The target is a DUF4468 domain-containing protein from Chitinophagaceae.

Target sequence: MKNILMAMLMLAVSFSATAQSETGTASFNKSAESAVIYNLPYSAEAASNGLENKMSKWGKAKKAKGYLMYRNVLISEISKEPITLYFSVDKKSSKDDGNSVITMLMANEHDRFFKADEQAEMFRNAKEFLNSLKDPVIAADLELNITAQDEMVKKNDRKLKKLRDDSIDFDKQKKKLEEKIAQNIKDIEQQEKDLTTQKDQLDALIKKRKN

Starting minibinder sequence: GPTLQELIDDANVGGYSPELDRNLKRVLREVEAVFGDDNPAVVKLRQALDVALQNAKDIHDNPGDATPKEKKASKTQLRNAKRQLKAALEEAES

A model of the two together, with the target as the first chain:
């Protein structure tokens, strides 16, 4: 049975089923390094906000070489030792602002990057950590939608107030026009009387011409 | 011509155009044909899309009447409506 309720349920499942991170490579300071890459069906802004919210308990990011760096953080889900994390959040493409990519690189305290083929367990754990960003990103997307809706309510409220003010002004204009119509009717009546008087005077003068 | 999926994937919601309006409404008509235009979820989808498109159109027609925050909010609203519509189309075609 094809109905929209099933469509919405399948959409939710589809998001969950397709949001899996994978090991890959990314450029850091012009060098290819092992990375974990996570594609999300949410905007880069939502992904970035969700990432920041998730990471806030481990500190504040610093910008480094085009990445957001969290230096020497202990994330027990990934490693028993402190590590330095580098994140980037990008649009999946310039024409597709509804999808984003989170890239994470991991380094020791001396900025030597861990390699996926040498640290298989750590990278397995890192993939699970990135997968856990799904819920914070969904929450961040919701907050963006709420903020946008609030702004549109405000804009539409201003438009409604203007329409109501216009209605009052139109009523005043109608009243003024009704007054002008009433006066014109009176003027017509007076002019009719004046014309009748002038016609009578003309007729009287014409009668004097004949006698 | 393009499939309905291509139409919606290629729909640029960064700015309103009459072409965007027509294309998204064409996709919506297919969703309505499959699920019924009186289906409560379809009605909500139509309402969300209509509101998002009207807000975007209003800003397009009178950009000076909208603040930068309002312009951004409209783009967010339209992006969200597109995402919902795309999900519904995928279900309709499955």

All structures and binding effects described here are computed, and only experiments could confirm them.

## Design 1: N39L/S74L

Does N39L/S74L help, hurt or make no difference? It hurts predicted binding. S74, in the binder's fourth helix, rests against target M152, whereas leucine only grazes it, and the binder shifts. The larger side chain may fit poorly here. Binder loop position 39 has no lasting contact with either side chain, but its share of the loss cannot be separated out. The starting sequence remains the working design.

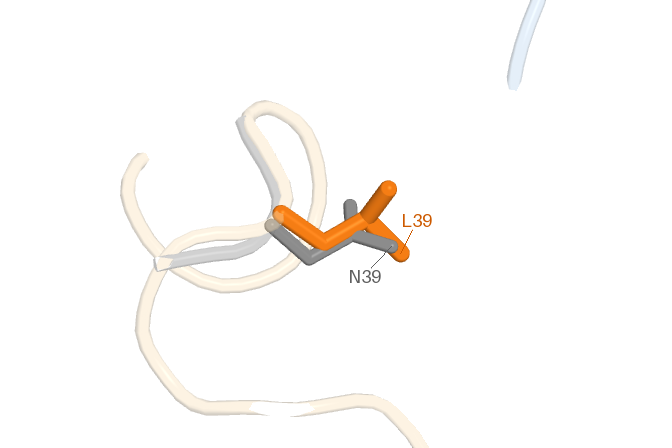
N39L, with the old binder overlaid on the new pose, the old side chain gray and the new one orange; target residues, blue in close-ups, are too distant to appear. Here and below, any dashes link polar atoms that lie close in one sampled model; the discussion ignores those that don't recur across predictions.

## Design 2: F35G/E70D

Say we build F35G/E70D into the binder: gain, loss or no real change? No real change is predicted. Aspartate keeps the charge of binder E70, along with its salt bridge to target R158, its packing against M152 and K155, and its closeness to the like-charged E151. G35, in the binder's second helix, merely brushes target N3 and M6. The binder shifts and trades some other contacts, and the pair is not kept.

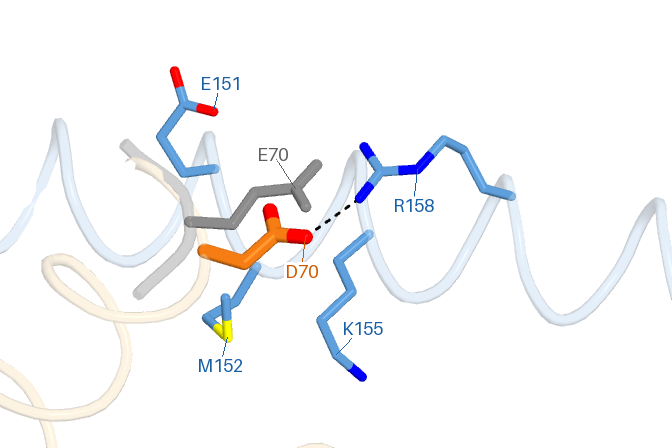
E70D beside target E151, M152, K155 and R158.

## Design 3: V31N/E70T

Is it true that V31N/E70T leaves binding unaffected? Yes, essentially, in the prediction. Threonine gives up the salt bridge to target R158 but replaces the like-charge pairing with E151 by a hydrogen bond. As the binder shifts, its K75 also forms a salt bridge with target D97, so gains and losses may cancel. Binder position 31 stays out of steady contact, and neither substitution is kept.

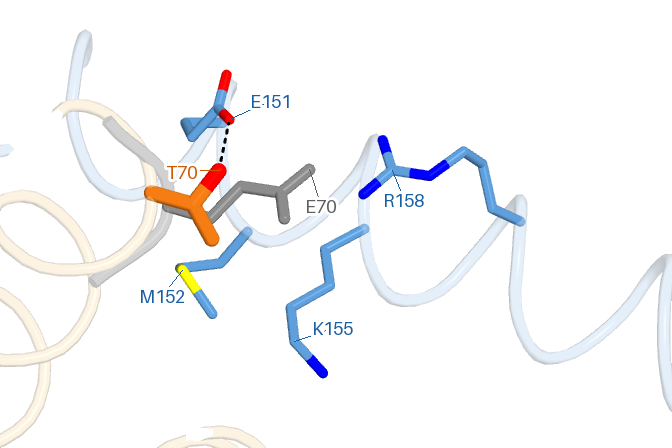
E70T beside target E151, M152, K155 and R158.

## Design 4: E93L

With E93L, would the binder hold the target more firmly? No, it is expected to hold about as firmly as before. Near the end of the binder's fourth helix, neither glutamate nor leucine engages the target. The binder shifts and its K69 loses a salt bridge to target E151, apparently at little cost. The working design stands.

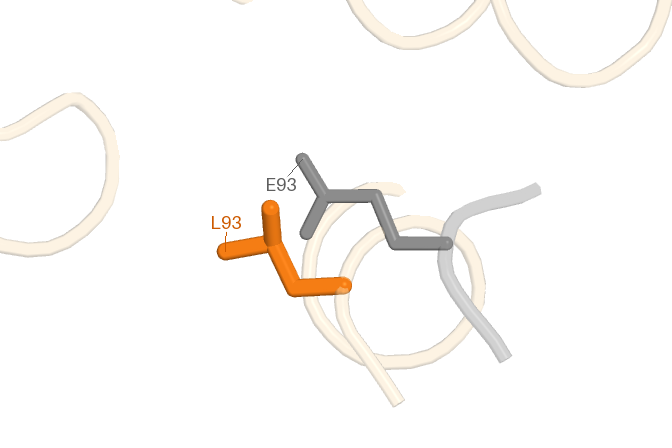
E93L, with no target residue near enough to draw.

## Design 5: D58W/A88V

How does D58W/A88V alter the interaction? The predicted interaction is greatly diminished, and the pair is dropped. D58, in the binder's third helix, forms a salt bridge with target K159 that bulky, uncharged tryptophan cannot make. Binder A88 has no steady target contact to lose. This makes D58W the likelier cause, but the new complex cannot be modelled reliably, and neither substitution is tested alone.

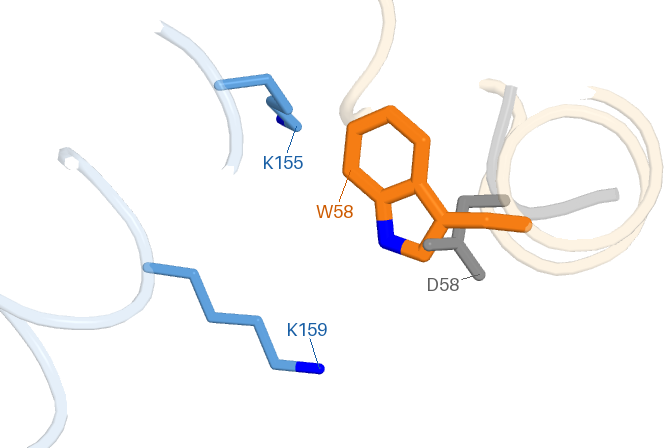
D58W with target K155 and K159.

## Design 6: E70I

True or false: E70I boosts affinity? False; predicted affinity goes down, so E70 stays. Isoleucine lies against target E151, M152 and K155 but cannot pair with R158. The binder shifts, losing the hydrogen bond from its N55 to target N156 and the packing of its I59 and S74. Since aspartate and threonine are tolerated in designs 2 and 3, this charged patch seems to prefer a partner that can form a salt bridge or hydrogen bond.

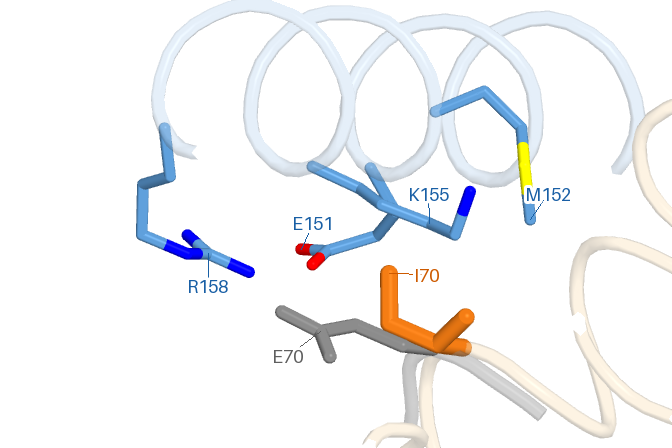
E70I beside target E151, M152, K155 and R158.

## Design 7: A41E

Is A41E helpful, harmful or neutral? It is predicted to be neutral. A41, in the binder's third helix, has no regular contact with the target, and glutamate only just reaches target M8. Methionine offers no complementary charge, which may be why the added reach brings nothing. Alanine stays.

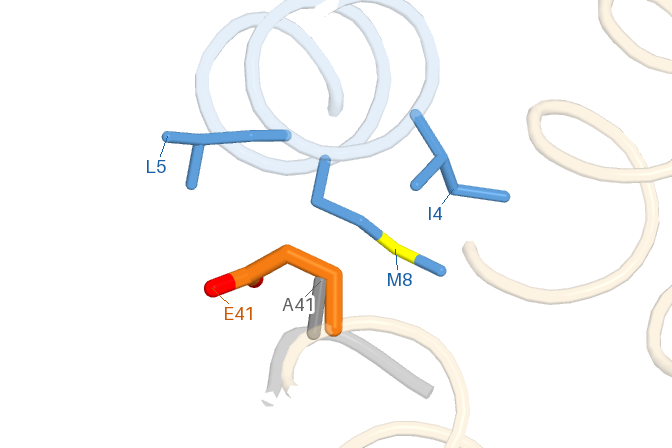
A41E near target I4, L5 and M8.

## Design 8: A92V

Suppose we introduce A92V: is there a gain, a loss or no real change? Computed binding shows no real change. Neither side chain engages the target from this end of the binder's fourth helix. In a shifted pose, binder N80 gains a hydrogen bond to target N145 while binder K69 loses its bridge to target E151, possibly an even trade. A92V is set aside.

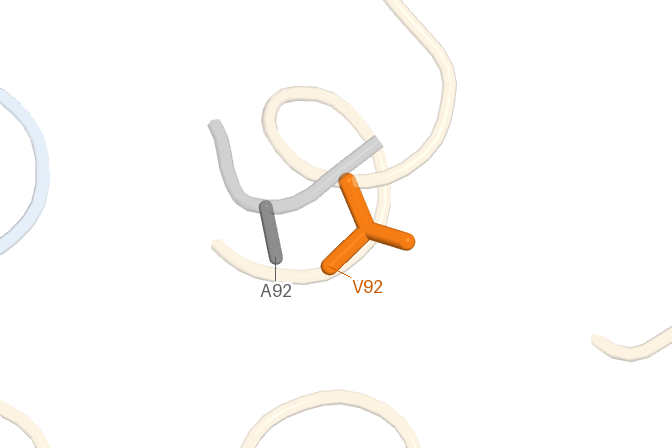
A92V, with no target residue close enough to show.

## Design 9: V42Y/R83W

Is it true that binding is indifferent to V42Y/R83W? No, predicted binding drops. R83, in the binder's fourth helix, forms a salt bridge with target D141, while tryptophan finds no lasting partner. The binder shifts, and its K69 and R79 lose bridges to target E151 and D97. Losing the charge at 83 is a plausible cause, although tyrosine at binder position 42, which stays out of contact, could act through the fold. Both are discarded.

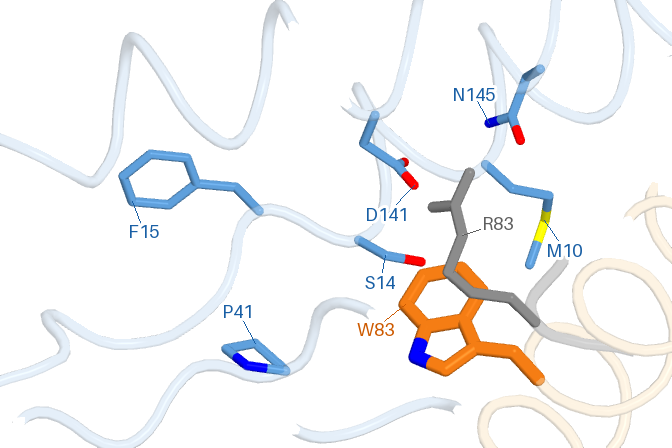
R83W with target M10, S14, F15, P41, D141 and N145.

## Design 10: N80F

Given N80F, would the binder grip the target more firmly? Yes, more firmly, according to the prediction. Both side chains pack against target N145 from the binder's fourth helix, so no new partner explains the gain. Phenylalanine may cover the same site with a broader nonpolar surface, which is easier to bury than an amide. N80F enters the working design.

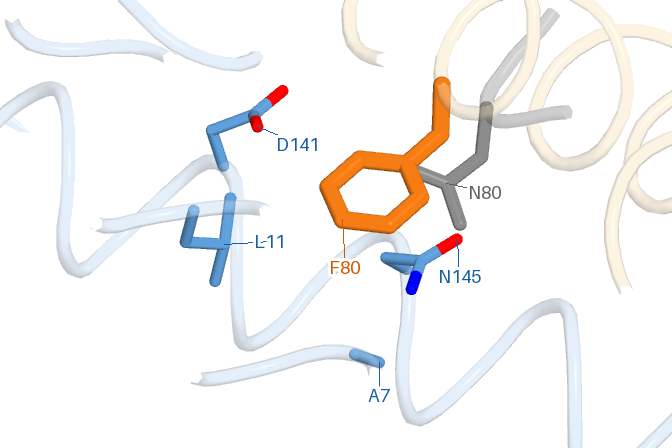
N80F with target A7, L11, D141 and N145.

## Design 11: E30Q

What does E30Q do to the interaction? It leaves the modelled strength about level with the working design, which now carries F80. The substitution removes a charge from the binder's second helix, where neither residue holds onto the target. The bridge from binder K69 to target E151 again disappears without evident penalty. E30Q is not kept.

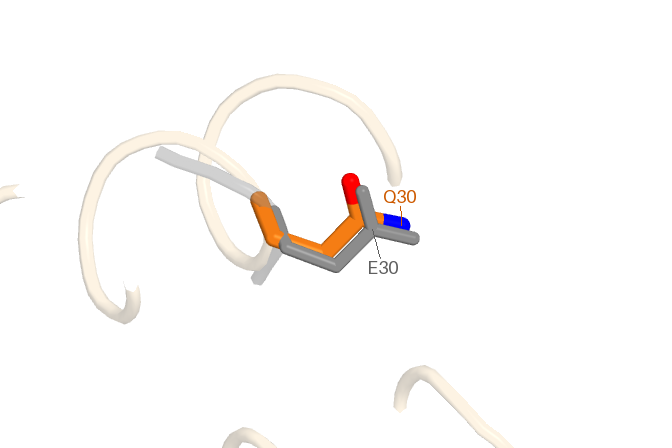
E30Q, with no target residue within drawing range.

## Design 12: E90D

True or false: E90D raises affinity? False; computed affinity stays level. Aspartate shortens this side chain in the binder's fourth helix and preserves its charge. Neither version makes a steady target contact, and the working design is unchanged.

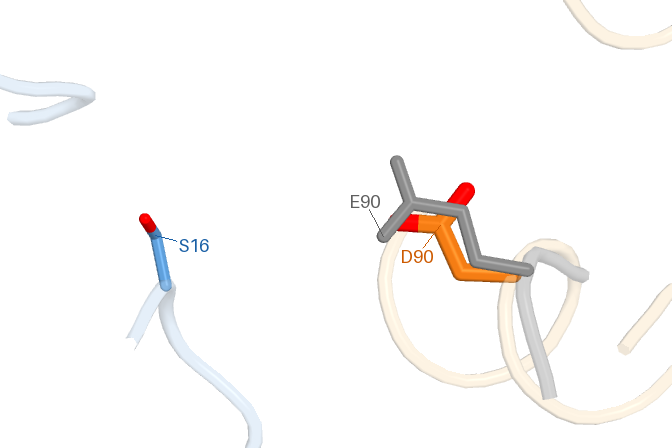
E90D with target S16.

## Design 13: I59L

Does I59L help, hurt or do neither? It hurts predicted binding and is dropped. I59, in the binder's third helix, packs against target K155, which leucine scarcely reaches. The two side chains are equal in size but branch differently, so shape may matter, either for this contact or for the binder's own packing. Binder K69 also loses its bridge to target E151, though other designs tolerate that.

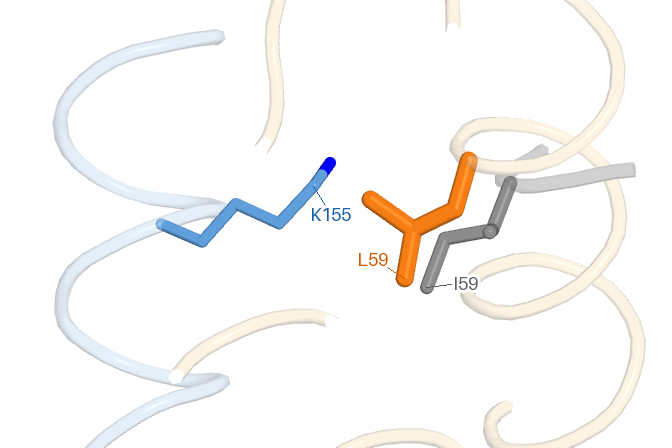
I59L beside target K155.

## Design 14: D58A

Say the binder carries D58A: gain, loss or no real change? A loss is predicted. Alanine removes the salt bridge to target K159, and binder I59 and S74 lose their packing. New contacts from binder D65 and E70 to target K155 do not compensate. Together with design 5, this single substitution suggests that an acidic partner for K159 matters. D58 stays.

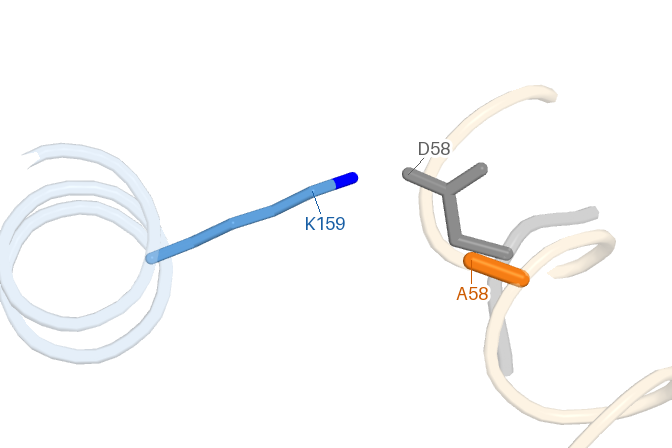
D58A with target K159.

## Design 15: L45I

Is it true that L45I leaves binding as it is? Yes, predicted binding is essentially unaffected. L45, in the binder's third helix, leans on target M10, and isoleucine loses that contact, while binder A73 gains one with target M152. The M10 contact may be minor, or the changes may offset each other. Leucine stays.

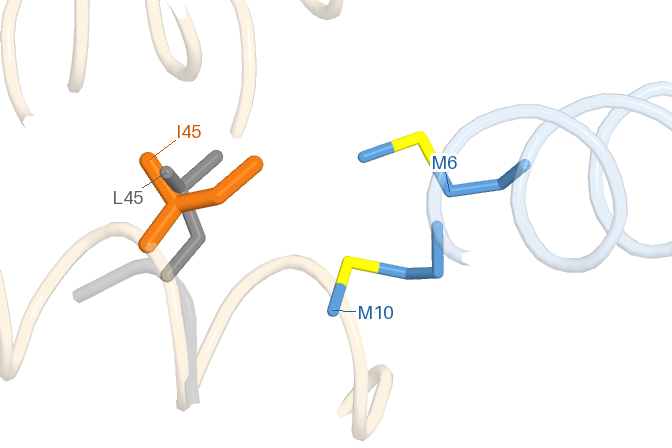
L45I near target M6 and M10.

## Design 16: A88S

Would A88S give the binder a firmer hold? No, the expected hold is about the same. Serine adds a hydroxyl to the binder's fourth helix but, like alanine, finds no steady partner on the target. It is not kept, and tolerance of this small residue does not clear the branched valine of design 5.

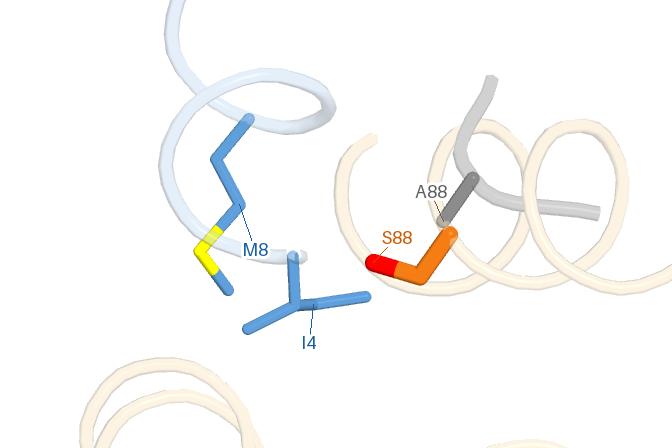
A88S near target I4 and M8.

## Design 17: K44Q/K82M

How does K44Q/K82M change the interaction? The predicted interaction is greatly enhanced, and both substitutions join the working design. Their own contacts do not explain it. Neither lysine has a steady target contact; Q44, in the binder's third helix, only skims target M6 and M10, and M82, in the fourth, has no lasting partner.

The binder does settle differently. Its N12 gains a backbone-to-backbone hydrogen bond with target D97 and packs against G98, and its F35 meets target L5. Meanwhile binder I59, S74 and R79 lose their packing on target K155, M152 and G98, respectively. Removing positive charge may favor this arrangement beside the target's hydrophobic N-terminal helix, but neither substitution can be credited alone.

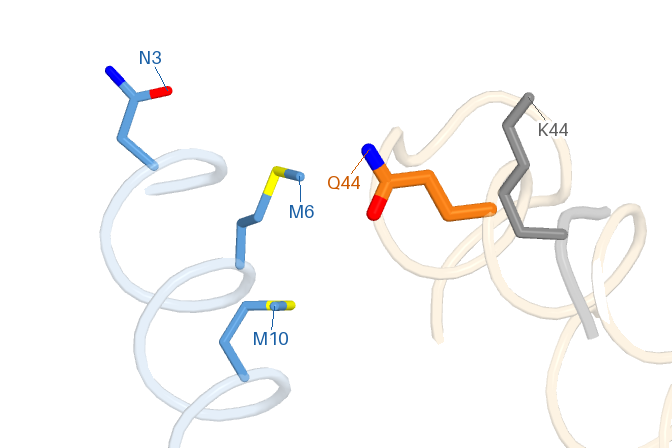
K44Q near target N3, M6 and M10.

## What the target wants

The best design overall is K44Q/N80F/K82M, predicted to bind far better than the start, with a confidently modelled interface.

Final sequence: GPTLQELIDDANVGGYSPELDRNLKRVLREVEAVFGDDNPAVVQLRQALDVALQNAKDIHDNPGDATPKEKKASKTQLRFAMRQLKAALEEAES

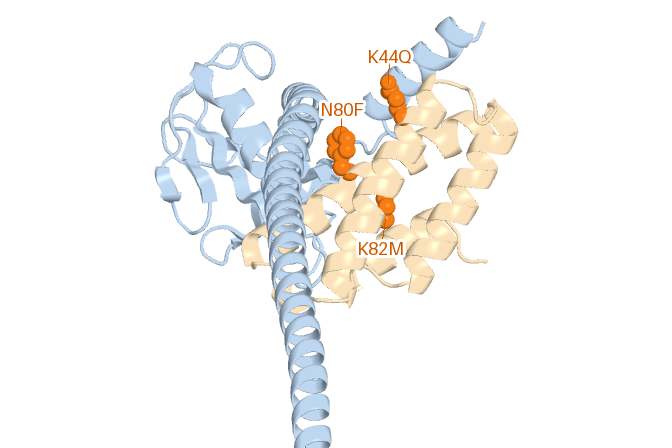
The whole final complex, with the target pale blue, the binder pale orange and the side chains of K44Q/N80F/K82M as orange spheres.

The predictions favor a binder whose third and fourth helices complement the target helix running from D141 to K159. Acidic binder D58 and E70 pair with target K159 and R158, and basic R83 and K72 pair with target D141 and, outside that helix, E45. The amides of binder N55 and Q77 form hydrogen bonds to target N156 and Q149. Binder A73 and T76 fit small side chains against target A148, and phenylalanine is favored over asparagine at 80, against target L142 and N145.

Beyond this helix, nonpolar binder F35, P40, A41 and A87 meet target L5, M6, L9 and A12, while binder N12 and V13 meet the target loop from K95 to G98. Uncharged Q44 and M82 in the binder are favored as a pair.

On the binder, the predictions argue against removing the acid at 58, placing isoleucine at 70 where a polar residue serves, or swapping I59 for leucine. Leucine at 74 and tryptophan at 83 also look unfavorable, though each is seen only alongside another substitution.